# Side-chain edits in a minibinder against a recombinase family protein

The target is a recombinase family protein with the sequence: MTDYARPLLLGYARRDLYLSDRHIDDLKCEFEAFAKLEGFAMGSVYLEDPDTAPATFEALVASVNRCQITAVVLPSLRHLALVGKPAAVQVQFERVTGARIVLHKVAP

The starting design is an 88-residue minibinder: SRRLLRELERRYRVLRRELGADDPRAIERVRRAVREVRRVIDRGAADEAVRGAYIVALMLIAIARDKLRQVEAARSGLGFPRAFLRRR

Modelled complex:
């Protein structure tokens, strides 16, 4: 198998931890820069809203499985707290999907 | 309760197995498995002891719904993704 395209990286974060759309834009820019440095092409950033959580995480899981994603970037594990205990969510996510969660700190 | 947790784990393991099957007939078995997992989730919605297994069930149901949606799209004549690969 030869694949010269860079693998796709998806992102996940809680929208409610950011003060404004500008902060979300900064997050997306930071994830794009991170992806380039790590050898990925940056895909969608899945933004979870507390009112409908964990629907966005479910969509992420489905996309990771369908598209054979190997990595998902988060600013920190606390962003998983709307799904369950962050460490437990990480372990089960990696086990079920085969993808790895990578962390790239972007305030908050 | 431990009994409800064990039932949930049994049901989602069946679902995981069916999702990994390379068999067109598995679609109906996936539908059945999703219903069984959902039934157990509904019975244990307030039970903290089920929370870890609930996370796994949540993810497997998300994967199953996406797979079922793709099958339904193919039946309606919409394009179906070529070379779709499932994960284990």

All structures and binding outcomes described here are computed predictions, and none is measured.

(1) M59F is predicted to render the binder far less potent at binding the target. In the starting design, the first parent, M59 extends from helix 3 into a largely hydrophobic patch formed by target F57, V61, Q92, F93 and V96. With phenylalanine there, no reliable complex is obtained. A rigid ring may be unable to follow a surface that the flexible methionine chain fits. The parent is kept.

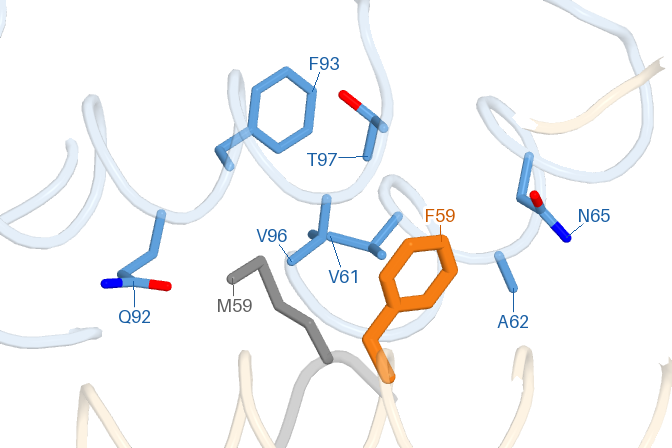
M59F, with the old side chain in gray, the new one in orange, and target residues including V61, Q92, F93 and V96 in blue. Only one of the repeated predictions is pictured each time, with dashes for its possible hydrogen bonds; a bond that most other predictions lack is treated as absent in the text.

(2) The candidate carrying V56I and I63A is predicted to be a far worse binder. In helix 3 of the parent, V56 rests against target Q92, and I63 against target V61 and N65. The candidate cannot be placed on the target with confidence. Extra bulk at 56, lost hydrophobic surface at 63, or both could be responsible, and neither edit is retained.

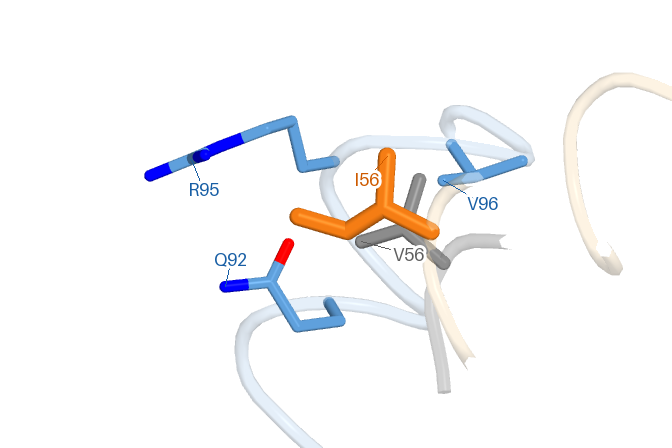
V56I near target Q92, R95 and V96, with the candidate laid onto the parent's pose.

(3) Against the parent, the M59W candidate loses on predicted affinity. Tryptophan keeps the partners of methionine and also reaches target V89, but the binder shifts: its I55 leaves target V89 and Q92, and its L58 leaves target P54. The large indole appears to be accommodated at the expense of neighboring packing, so methionine stays.

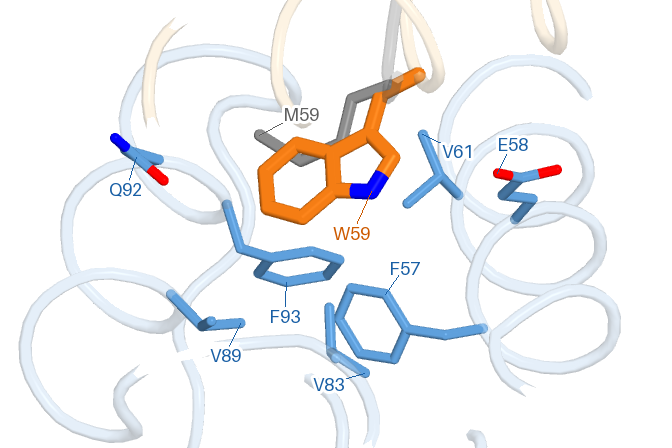
M59W among target residues including F57, V61, V89, Q92 and F93.

(4) The modeled complex suggests that I55V with L85F leaves binding about where it is in the parent. In helix 3, binder I55 lies against target A88, V89 and Q92, whereas the shorter valine meets V83 and V89. Binder L58 also loses target P54. Binder position 85, in helix 4, has no lasting contact as either leucine or phenylalanine. The rearranged packing seems tolerated, but the pair is not carried forward.

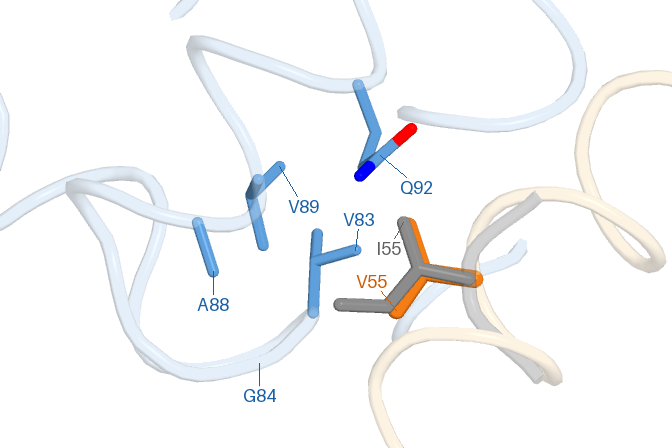
I55V beside target V83, G84, A88, V89 and Q92.

(5) According to the prediction, the A83R candidate binds the target about as well as the parent. Neither alanine nor arginine at this helix 4 position engages the target steadily, so the added charge presumably has no partner to act on. The parent is unchanged.

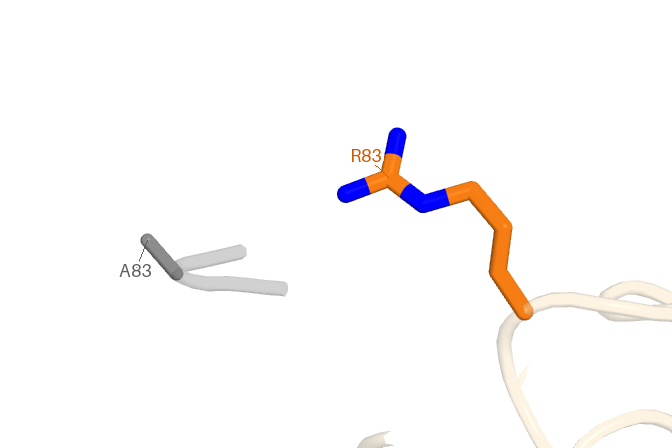
A83R, with the parent laid onto the new pose and no target residue close enough to draw.

(6) I63S is expected to make the binder far less potent at binding the target. The parent's isoleucine covers target V61 and N65, and the serine candidate has no dependable bound arrangement. A small polar side chain probably cannot replace that nonpolar cover. The result also suggests that I63A could have been enough to account for candidate 2, although it says nothing about V56I. Isoleucine is retained.

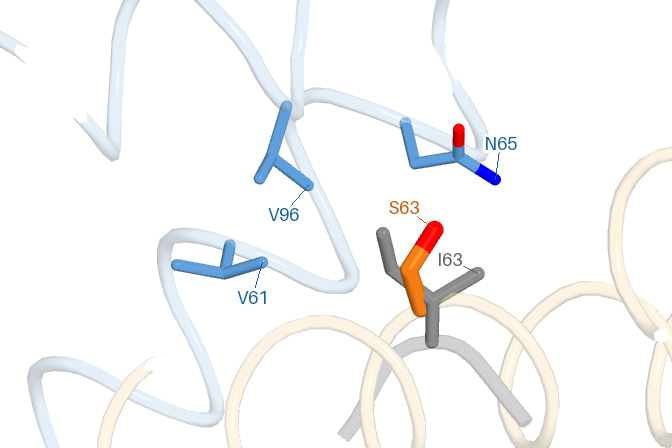
I63S near target V61, N65 and V96, with the candidate laid onto the parent's pose.

(7) For M59L, the prediction is a far worse binder. The contacts of methionine with target F57, V61, Q92, F93 and V96 give way to a complex too uncertain to interpret. Leucine is hydrophobic and similar in volume, but it is branched and has less reach. Taken with the phenylalanine and tryptophan candidates, this suggests that the patch favors a slender, flexible chain and that hydrophobicity alone is insufficient. M59 stays.

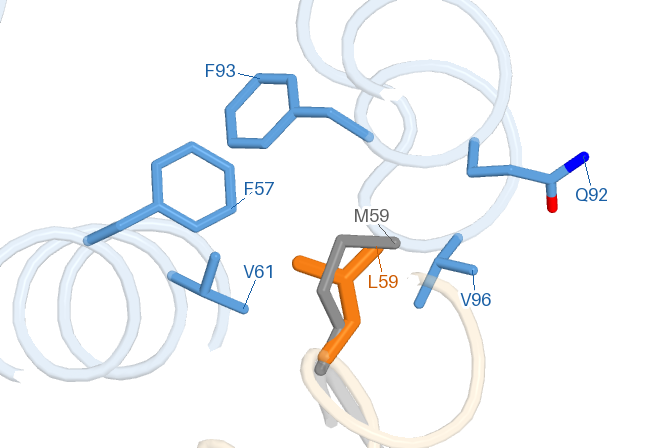
M59L among target F57, V61, Q92, F93 and V96.

(8) Against the parent, the E48D candidate wins on predicted affinity. Glutamate at this helix 3 position has no stable partner on the target, while aspartate forms a salt bridge with K85 in a target loop. The charge is the same, so the gain is plausibly geometric: a chain shorter by one methylene may hold its carboxylate where the lysine can meet it. This candidate becomes the parent.

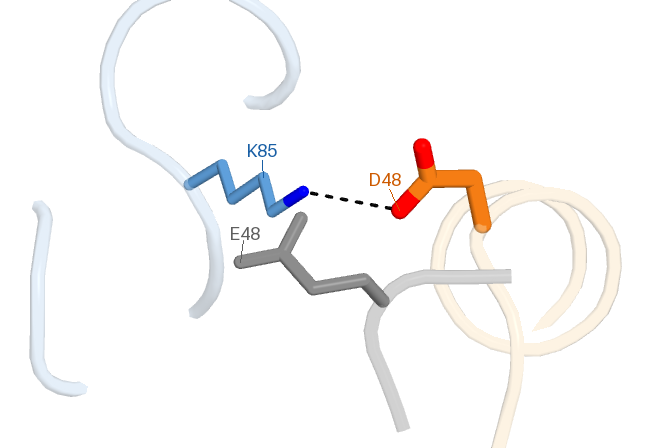
E48D and target K85, with the earlier binder laid onto the new pose.

(9) The modeled complex suggests that R65E greatly loosens binding relative to the parent. Neither residue at this helix 3 position holds a steady target contact in this comparison, but several interactions disappear elsewhere. These are the hydrogen bond from binder R38 to the backbone of target L82, the bridge from binder D48 to target K85, and the packing of binder L58 against target F57. Reversing the charge may disturb the helix or its approach to a surface that includes the acidic target E58. The edit is dropped.

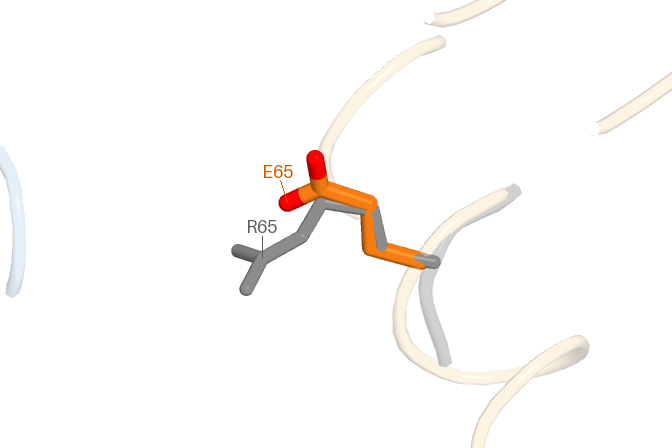
R65E, with no target residue close enough to draw.

(10) According to the prediction, the I27V candidate binds the target worse than the parent. Position 27, in binder helix 2, makes no sustained contact with the target before or after the edit. Even so, binder R38 loses its hydrogen bond to target L82, and binder D48 its bridge to target K85. Removing a methyl group might alter packing within the binder, though the contacts do not show how the effect travels. The parent stands.

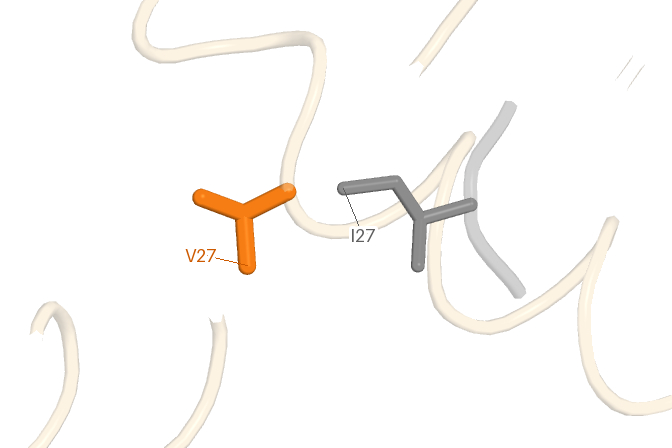
I27V, with the parent laid onto the new pose and no target residue within drawing range.

(11) R88M renders the binder less potent in its predicted binding to the target. This last residue of the binder lies in a loop and has no regular target partner as arginine or methionine. Binder L58 does lose its contact with target F57, but the link to the edit is unexplained. Arginine is kept.

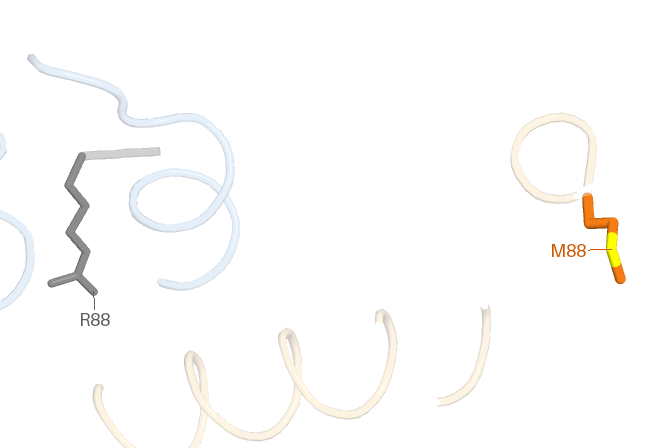
R88M, with the parent laid onto the new pose and no target residue near enough to show.

(12) D48L together with L60D gives what is computed to be a far worse binder. Leucine at 48 cannot form the salt bridge and only grazes target K85. Position 60, also in helix 3, remains in marginal contact with target V96 but now presents a charge to that nonpolar side chain. The binder shifts, separating its R38 from target L82, its I55 from target A88 and its L58 from target P54. Either edit could plausibly do harm, and their shares cannot be separated. Both are discarded.

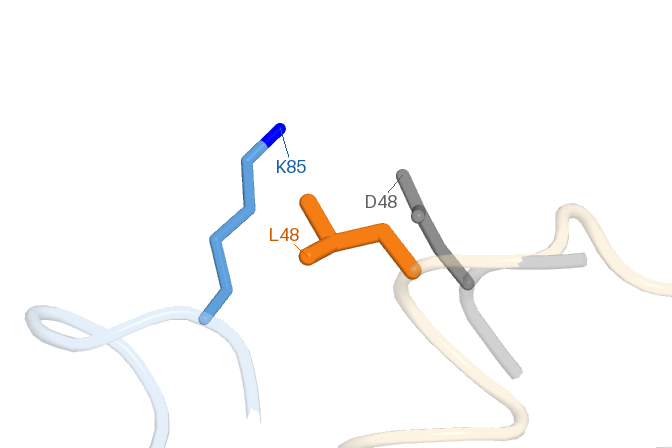
D48L beside target K85.

(13) Against the parent, the R87Q candidate comes out ahead on modeled affinity. Neither side chain at this helix 4 position is in steady contact with the target. The binder settles differently, giving up the hydrogen bond from its R38 to target L82 and the packing of its I55 against target A88 and Q92. These losses do not explain the gain, and an indirect effect of removing a positive charge is only a conjecture. The candidate, carrying E48D and R87Q, becomes the parent.

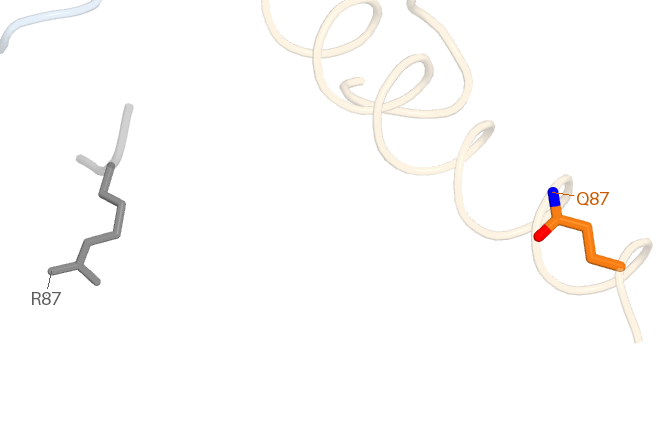
R87Q, with the earlier binder laid onto the new pose and no target residue close enough to draw.

(14) The modeled complex suggests that I55F binds much more loosely than the parent. In the parent, binder I55 only brushes target V83, G84 and V89, whereas phenylalanine lies against A88, V89 and Q92. That closer local packing comes with the loss of the bridge from binder D48 to target K85 and of the contact between binder M59 and target V96. As with M59W, a larger ring seems to gain its own contacts by unsettling others along the helix. Isoleucine stays.

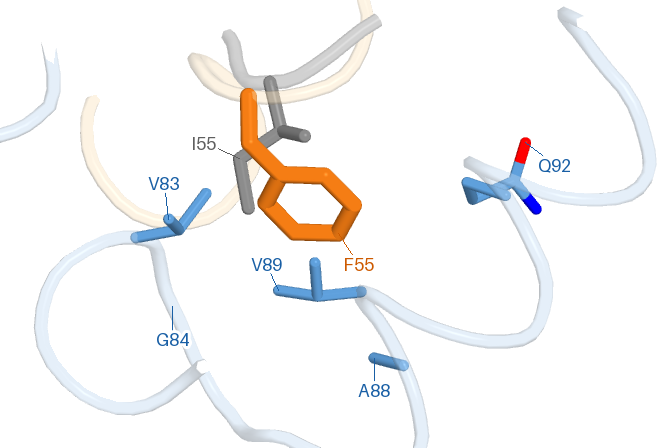
I55F beside target V83, G84, A88, V89 and Q92.

(15) According to the prediction, the R29K candidate binds much as the parent does. In binder helix 2, arginine makes a glancing contact with target V96, and lysine has no persistent contact. The charge is conserved, and so slight a contact probably contributes little. The edit is not adopted.

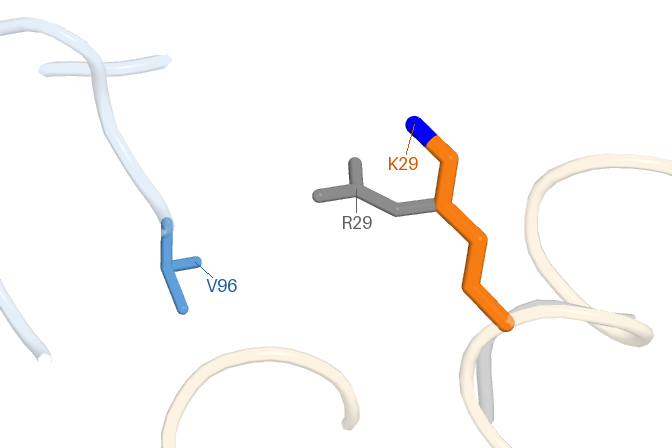
R29K near target V96.

(16) I27V and R51E together are predicted to render the binder more potent at binding the target. Binder position 27 still has no steady target partner. In helix 3, R51 only skims target V83 and G84, while E51 sits against G84 and K85 and accepts a hydrogen bond from the K85 backbone. Binder I55 regains target A88 and Q92, and binder Q70 loses target R66. A carboxylate should suit a loop offering a backbone amide and a lysine, and I27V alone was unfavorable in an earlier parent. R51E is not tested alone, however, so the gain belongs to the pair. Both edits enter the parent.

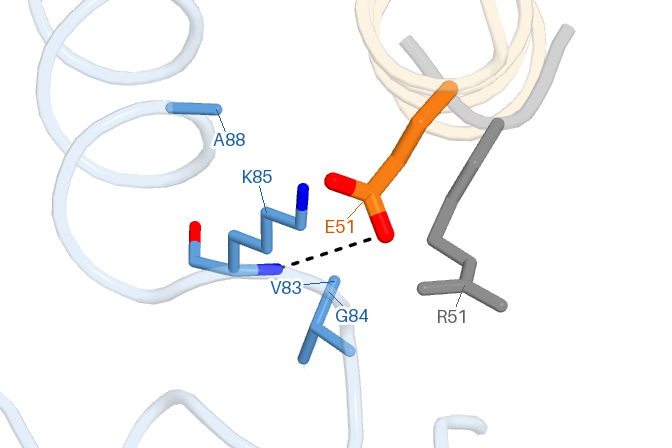
R51E beside target V83, G84, K85 and A88.

(17) E18D is, by the prediction, probably a neutral change. Neither acid at this position in binder helix 1 maintains a contact with the target. The same shortening that matters at position 48 seems to do little without a partner to reach, and the parent is kept.

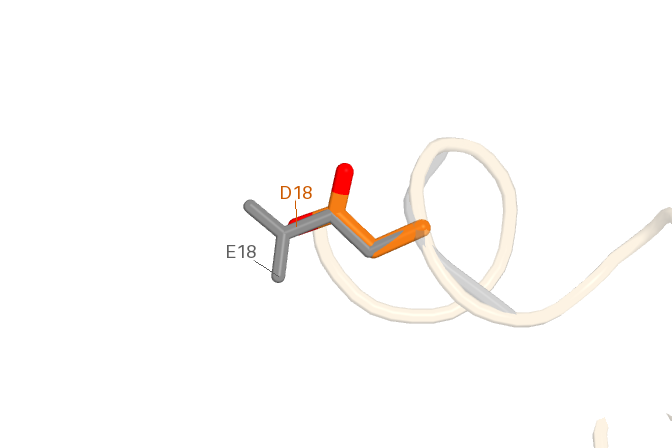
E18D, with no target residue close enough to draw.

The best design overall is candidate 16, which carries I27V, E48D, R51E and R87Q. Its interface is modeled with confidence, and its predicted binding ranks far above that of the start. Its sequence is: SRRLLRELERRYRVLRRELGADDPRAVERVRRAVREVRRVIDRGAADDAVEGAYIVALMLIAIARDKLRQVEAARSGLGFPRAFLRQR

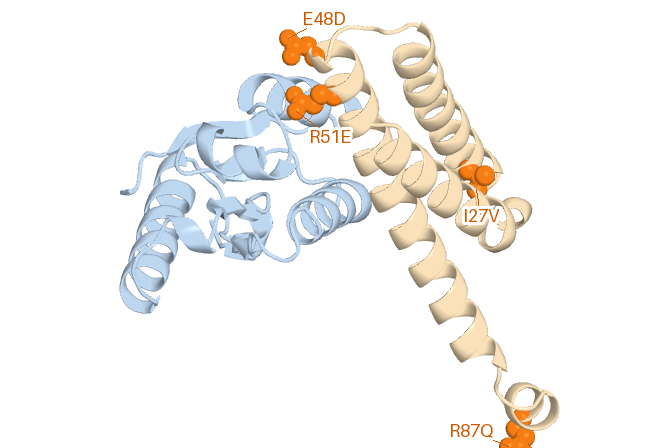
The whole final complex, with the target in pale blue, the binder in pale orange and the side chains that differ from the start as orange spheres.

The predictions favor a binder that presents a closely fitted hydrophobic face on helix 3. At its center is M59, against target F57, V61, Q92, F93 and V96, where methionine is preferred to leucine, phenylalanine and tryptophan. Binder I63 covers target V61 and N65 and appears to need its nonpolar bulk. Binder position 55, facing target A88, V89 and Q92, suits a modest branched side chain, either isoleucine or apparently valine. Binder V56, L58 and A62 complete this face.

Around that center, the predictions favor complementary charges. Acidic binder residues meet the target loop at K85, with D48 pairing with its side chain and E51 with its backbone. Binder D66 bridges to target R66, and in the final complex binder R11 and R65 both bridge to target E58. The changes to avoid are aromatic rings at binder positions 55 and 59, leucine at 59, a small residue at 63, glutamate at 65, and leucine at 48 combined with aspartate at 60. Edits away from the interface are often neutral, but they can move predicted binding in either direction and are best judged across the whole complex.